Client: How does a small protein grip an exposed strand edge flanked by charged side chains and a few hydrophobic ones, when water competes for every polar group? That is the problem on this Cys-tRNA(Pro)/Cys-tRNA(Cys) deacylase from Chloroflexota.

The target sequence: MADREKKLNSMRLLEAQEVAYEVFTYDDSITDGVGAAKAMGFEPAQVYKTLAVQLKGNEFALVMIASDRTLDLKRFARAIGLKKASMPTKRGAETATGLKSGGIGALALAHKRWGVYLDEAAKTHDAILVNAGQRGINLKVNVDDLVRVLNAKVIAVTDPPPAADAATDE

The starting minibinder, 72 residues long: RLLRDRLTITQEVRGRRVTVPQTVVVNLAPPTQVSRAYLKTDDGDLADVEIRARREGDRIVFTPRIELVERR

Predicted complex (target, then binder):
């Protein structure tokens, strides 16, 4: 086939910054991040979901956390100097981002100029998978490169998954 | 069944020997899978890489296609 294939805006952003990436896909009938990770052959801890978090009014932030973790909204709000932050509804997130749920990726939302945050658990990996801005398509990108491209801030906003030993975390 | 492997792919591209490492994850049903990447070569150039994986008996045959991106 022709060597020019349609590139997503997330891919164009990375290429413009000369950042390497690998493309991984999964059947877009899979709607949960853990299921998507397993379908792509990766541990959920390495596959990151992007949450649109409502701040004040119509202002949003993007927060990337591992697919097997849950965002601590109170800790997030404190970390960024706000009294509170909230999760929009599924439709609210889709309206604000212009993307379908399960296809929300920070690399596809640079034009929004929203604050971008990455949970510090990501720093335990050399590279993580993030959504390309389309359900079923993920990009594996070096963590330091991802932080630089997105001008992301690394913060501690999750705890390890609630396995049998969740109480051992500080 | 998923196959995940890290390949070192060497190919001649426009008279140059180009080597790229790539992680490939393939679902072996259907018979042919395609993996895509944008990678640095050993020489530091960037390349578009497409790897087609096809099952032949007990073996997986990988057919790479590498297109160099000219550096400025």
């Amino acid at each position: 086939m022709a060597d020019r294939e349609k590139k997503l805006n997330s891919m164009r952003l990375l290429e413009a910054q000369e950042v390497a990436y690998e493309v991984f896909t999964y059947d877009d009938s899979i709607t949960d991040g853990v299921g998507a990770a397993k379908a792509m052959g990766f541990e959920p801890a390495q596959v990151y979901k992007t949450l649109a978090v409502q701040l004040k009014g119509n202002e949003f932030a993007l927060v990337m956390i591992a697919s097997d973790r849950t965002l601590d909204l109170k800790r997030f709000a404190r970390a960024i100097g706000l009294k509170k932050a909230s999760m929009p509804t599924k439709r609210g997130a889709e309206t604000a981002t212009g993307l379908k749920s399960g296809g929300i990726g920070a690399l596809a939302l640079a034009h929004k100029r929203w604050g971008v945050y990455l949970d510090e658990a990501a720093k335990t990996h050399d590279a993580i998978l993030v959504n390309a801005g389309q359900r079923g398509i993920n990009l594996k990108v070096n963590v330091d490169d991802l932080v630089r491209v997105l001008n992301a801030k690394v913060i501690a906003v999750t705890d390890p998954p609630p396995a049998a030993d969740a109480a051992t975390d500080e | 069944r998923l196959l995940r492997d890290r390949l070192t792919i060497t190919q001649e591209v426009r008279g140059r020997r180009v080597t790229v490492p790539q992680t490939v994850v393939v679902n072996l049903a259907p018979p042919t899978q395609v993996s895509r990447a944008y990678l640095k070569t050993d020489d530091g150039d960037l390349a578009d890489v497409e790897i087609r994986a096809r099952r032949e008996g007990d073996r997986i045959v990988f057919t790479p296609r590498i297109e160099l991106v000219e550096r400025r």

Consultant: Structures and outcomes here are computed, not measured, with each effect coming from a comparison of predicted interfaces. The binder's third strand pairs with the target's, its R36 and Y38 forming backbone hydrogen bonds with target V23 and Y21. Binder T23 and V25 lie against target F24, and binder R4 reaches target G41 and F42. Each variant is compared with the working design, the best so far.

Client: What does A37K do?

Consultant: It is predicted to impair binding. Binder A37 rests against target E22, and lysine keeps that contact while adding a salt bridge. However, binder T23 loses its backbone hydrogen bond to E22, and binder R36 comes near the like-charged target K7. The new ion pair apparently doesn't cover those costs.

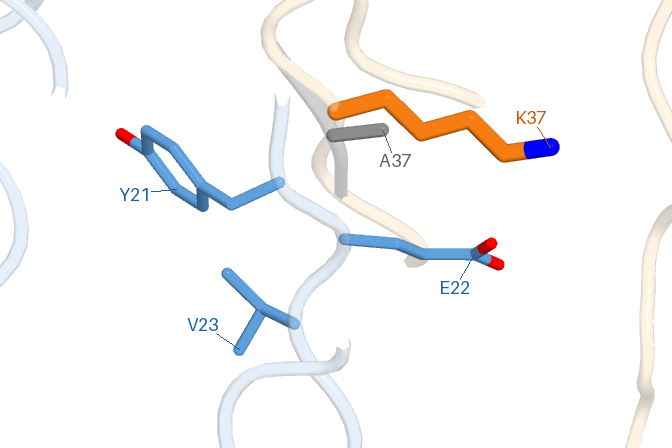
A37K beside target Y21, E22 and V23, with the old side chain gray, the new one orange and target residues blue. Here and below, any dashes link polar atoms that lie close in one sampled model; the discussion ignores those that don't recur across predictions.

Client: And L46Y with A47V?

Consultant: The ranking is about the same, so neither is kept. Like leucine, tyrosine at binder position 46 leans on target E18, and it adds a hydrogen bond to that residue's backbone. Position 47 makes no lasting contact either way. An exposed hydrogen bond may merely replace one with water.

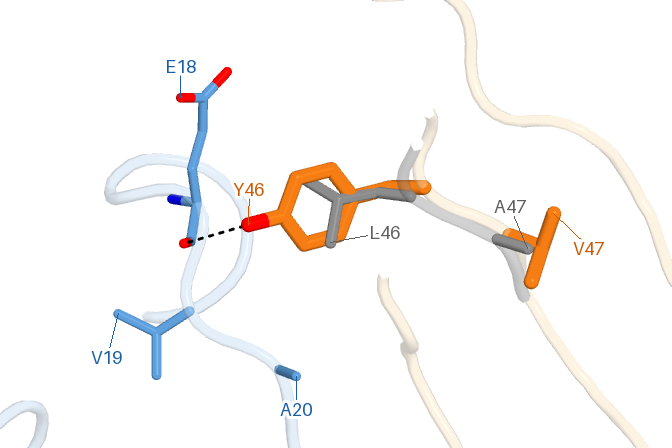
L46Y and A47V, with target E18, V19 and A20.

Client: How about E50K and R65Y?

Consultant: That variant ranks far worse and is dropped, with no reliable placement on the target. Binder E50 has no persistent contact and R65 only grazes target M1, so the old contacts don't explain the loss.

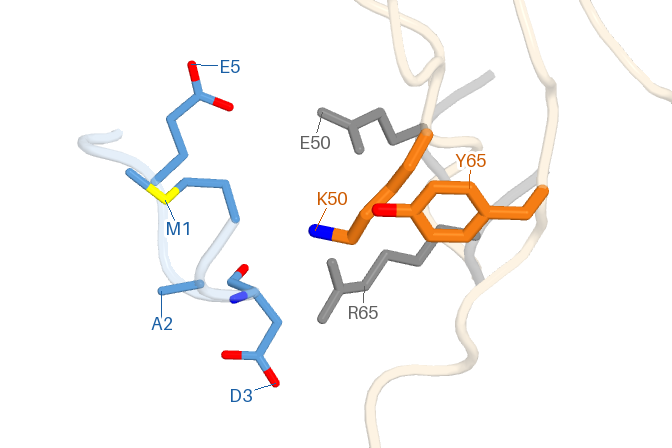
E50K and R65Y laid onto the earlier pose, near target M1, A2, D3 and E5.

Client: What happens with P21T?

Consultant: It is a predicted gain and enters the working design. Neither residue holds a contact with the target. Threonine suits a strand better than proline and restores a backbone NH, so it may steady the binder's second strand, which carries T23 and V25.

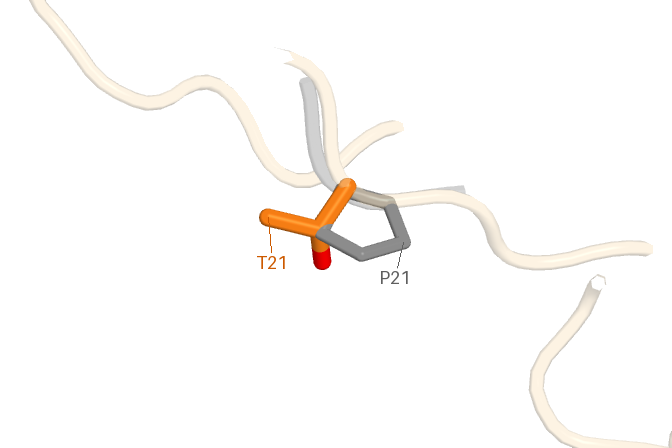
P21T, with no target residue close enough to be drawn.

Client: What about Q22P, Y38R and D48S together?

Consultant: They score far below the working design, and the binding mode becomes uncertain. The changes remove binder Y38's ring, which lies against target E15, V19 and Y21, and binder D48's salt bridge to target K7. They also put proline into a strand where Q22 just brushes target E22. Any of these could be responsible.

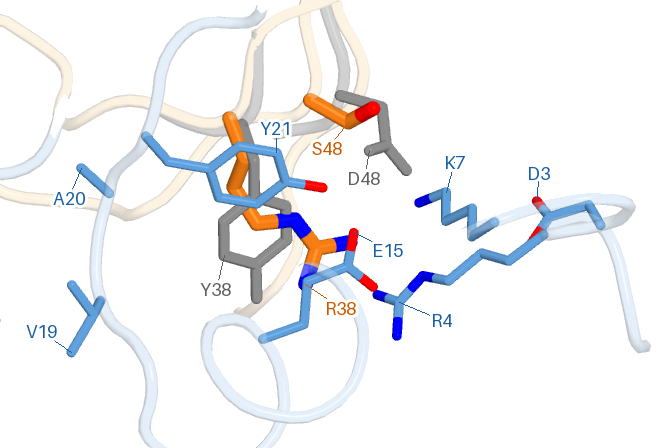
Y38R and D48S, with target residues including K7, E15, V19 and Y21.

Client: And L46F with R65Q?

Consultant: This pair ranks better, and both mutations carry forward. Binder L46 touches target E18, while the broader phenylalanine also covers target A20. Position 65 has no stable contact before or after. The extra surface could help, but the pair shares the credit.

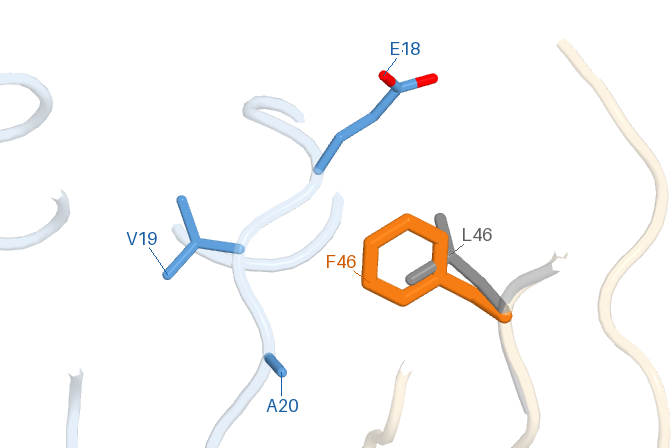
L46F beside target E18, V19 and A20.

Client: What comes of K40E, F46D and E67R?

Consultant: A large predicted loss, with no dependable arrangement of the complex, so they are rejected. Aspartate replaces the binder ring lying on target E18 and A20, plausibly setting acid against acid. Binder K40 only skims A20 and E67 has no regular contact, but their charge reversals may matter too.

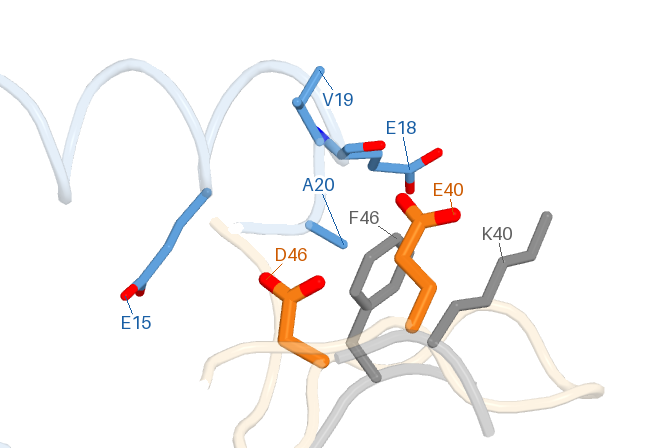
F46D and K40E laid onto the earlier pose, near target E15, E18, V19 and A20.

Client: How do R36Q, R52T and Q65R fare?

Consultant: They score level with the working design, which stays. Glutamine at binder position 36 preserves both the packing and the backbone hydrogen bond with target V23, as main-chain pairing doesn't require arginine. Position 52 stays out of contact, and R65 just reaches target M1.

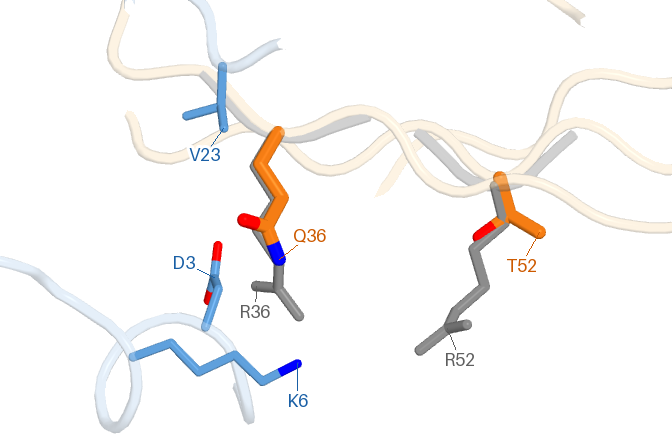
R36Q and R52T, with target D3, K6 and V23.

Client: And R4I, L39K and E67R?

Consultant: That variant is expected to be a weaker binder and is set aside. Binder R4 hydrogen-bonds to target G41's backbone and lies against F42, whereas isoleucine only touches G41. Binder position 39 trades packing for a salt bridge with target E22, and 67 remains out of contact. Losing R4's interactions is a plausible cause, though it isn't isolated.

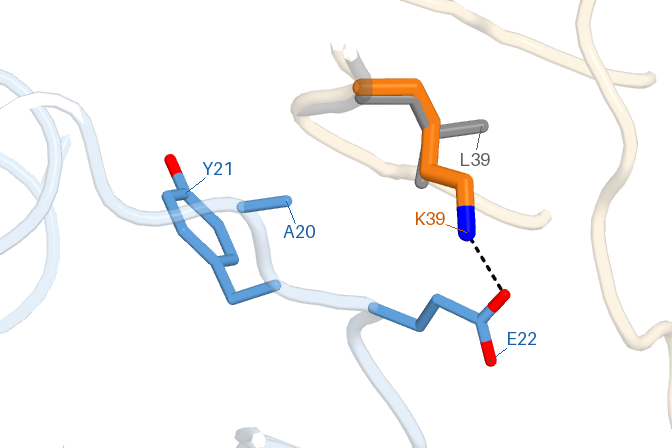
L39K beside target A20, Y21 and E22.

Client: What does A37R give?

Consultant: It ranks far worse, leaving alanine in place. Arginine still touches target E22, but the binder shifts. Despite new hydrogen bonds to target E5 and R4, binder R4 leaves target F42 and binder T23 loses its bond to E22. Lysine costs that same bond, suggesting that long, basic side chains here disturb the fit.

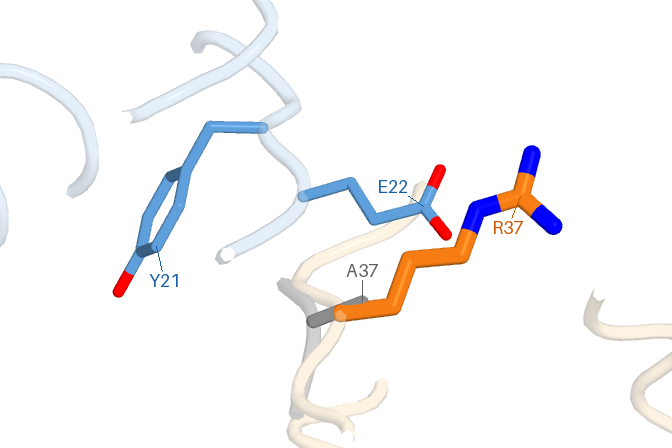
A37R beside target Y21 and E22.

Client: What about R36Q with F46L?

Consultant: The pair scores below the working design and isn't adopted. Binder Q36 retains the contacts with target V23, while L46 keeps target E18 but gives up A20. That smaller footprint may contribute, although either mutation could be involved.

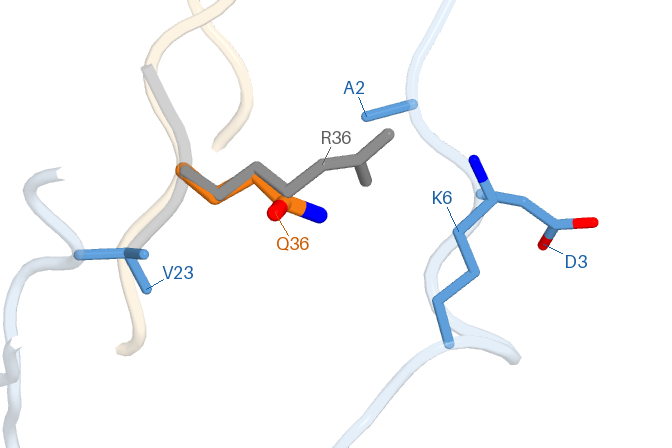
R36Q, with target A2, D3, K6 and V23.

Client: And T21Y with R72H?

Consultant: Predicted binding is essentially unchanged, and so is the working design. Threonine and tyrosine at binder position 21 both merely graze target E22, and position 72 makes no lasting contact. Tyrosine also suits strands, which fits the idea that replacing proline is what matters at 21.

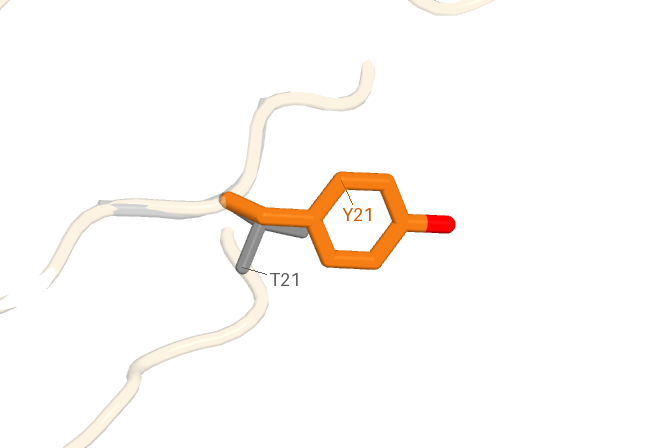
T21Y, with no target residue near enough to be shown.

Client: How about Q22N and E70W?

Consultant: They are predicted to impair binding and are left out. Binder position 22 brushes target E22 with either amide, and loop position 70 stays off the interface. The contacts offer no explanation.

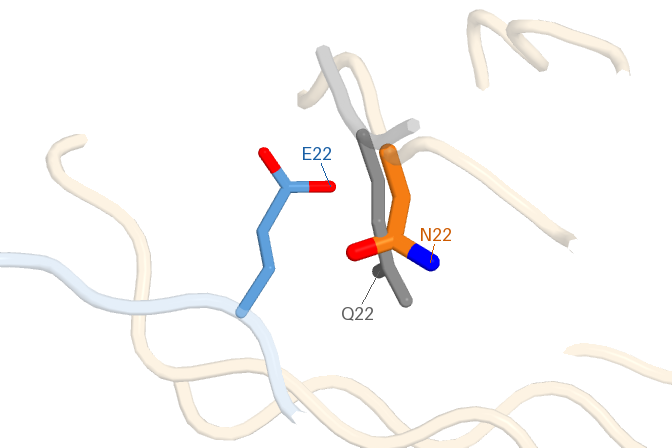
Q22N near target E22.

Client: What does V25E do?

Consultant: It brings a large predicted loss, so valine stays. In the working design, binder V25 nestles against target F24 and F42. Glutamate keeps only F24, and binder Y38 also loses target V19. A carboxylate is costly to strip of water, which probably makes it a poor neighbour for these rings.

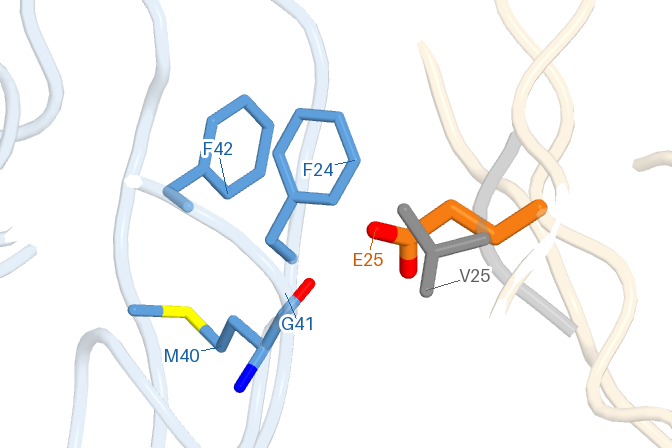
V25E among target F24, M40, G41 and F42.

Client: And V25D, F46I and E67W?

Consultant: This variant ranks far worse and is discarded. Binder D25 loses target F42, I46 loses target A20, and W67 meets target R4. The binder shifts, bringing its L2 and R4 onto target M40. The result is consistent with an acid being unwelcome at 25, though the other mutations may contribute.

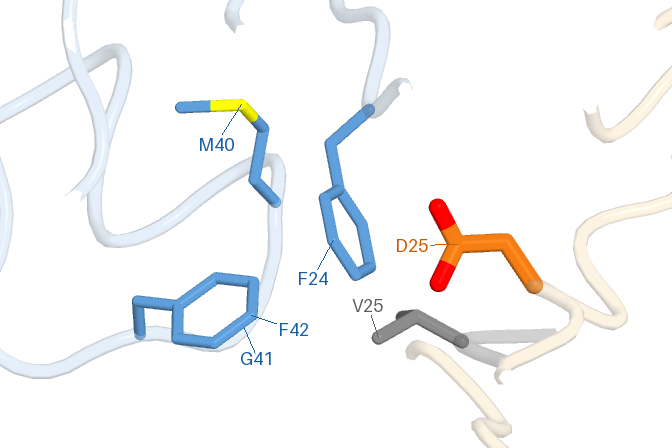
V25D among target F24, M40, G41 and F42.

Client: What about P30K, F46L and R52T?

Consultant: The variant is expected to be a stronger binder and becomes the working design. Binder L46 keeps target E18 and loses A20, while positions 30 and 52 have no sustained contact before or after, so contacts don't account for the gain. F46L also appears in a variant that ranks worse, so phenylalanine looks dispensable without leucine being clearly superior.

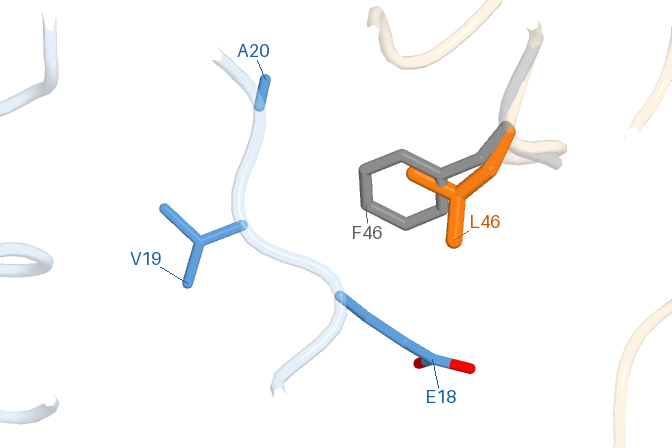
F46L beside target E18, V19 and A20.

Client: How do V25T, L39F and T52R compare?

Consultant: They score far below the working design and go no further. Binder V25's packing against target F24 dwindles to a light touch with threonine. Binder L39 skims target A20, Y21 and E22, but phenylalanine skims only A20, and 52 stays out of contact. Binder R36 also approaches the positive target K7. Threonine has valine's shape, so its polarity is a suspect, though not separable from the other changes.

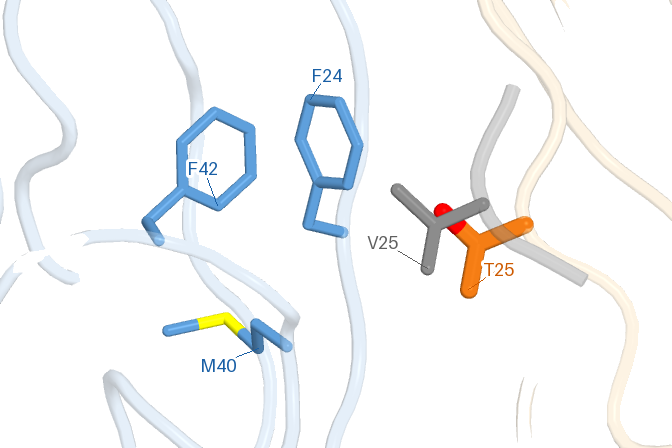
V25T near target F24, M40 and F42.

Client: And L2S, Y38A and L46P?

Consultant: They are predicted to impair binding severely, leaving no trustworthy pose. Alanine removes binder Y38's ring from target E15, V19 and Y21. Proline replaces the binder leucine on target E18 and may distort its strand, while serine replaces one that grazes target K38 through G41. The blame can't be divided.

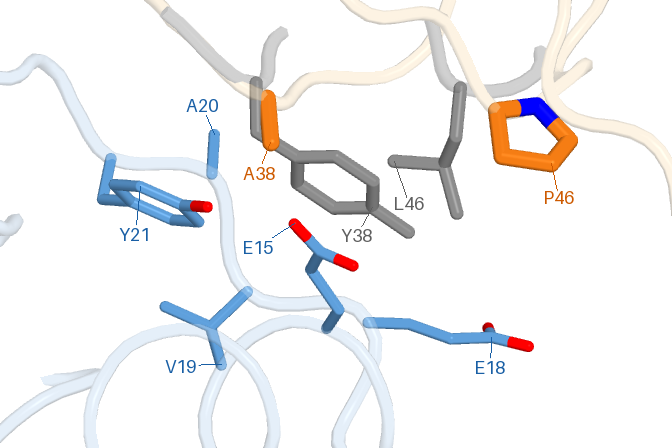
Y38A and L46P, with target E15, E18, V19, A20 and Y21.

Client: Which design is best overall?

Consultant: The working design carrying P21T, P30K, R52T and R65Q, with leucine back at 46. It ranks far better than the start, and its predicted interface is confident. None of those substitutions makes a steady target contact, so they may act through the binder's own conformation.

The final sequence: RLLRDRLTITQEVRGRRVTVTQTVVVNLAKPTQVSRAYLKTDDGDLADVEITARREGDRIVFTPQIELVERR

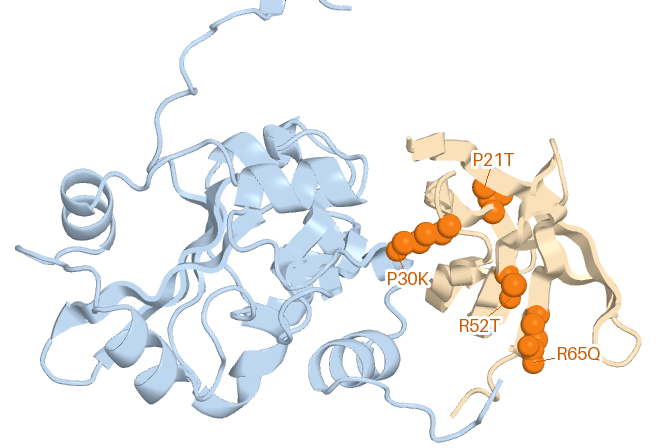
The final complex, with the target pale blue, the binder pale orange and side chains that differ from the start as orange spheres.

Client: So what does this target want from a binder?

Consultant: The predictions favor a strand whose positions 36 and 38 pair with the backbone of target V23 and Y21, with a small alanine between them and binder T23 bonded to target E22. They favor hydrophobic valine at 25 against target F24, and leucine or an aromatic at 46 against target E18. The best design also keeps Y38 over target E15, V19 and Y21, R4 at target G41 and F42, and D48 paired with target K7, though these are only ever changed alongside other mutations.

The predictions argue against proline at 21, long basic residues at 37, and acidic or probably other polar residues at 25. Neither variant that adds a salt bridge to target E22 ranks better, so preserving the strand pairing and hydrophobic contacts looks more valuable than matching exposed charges.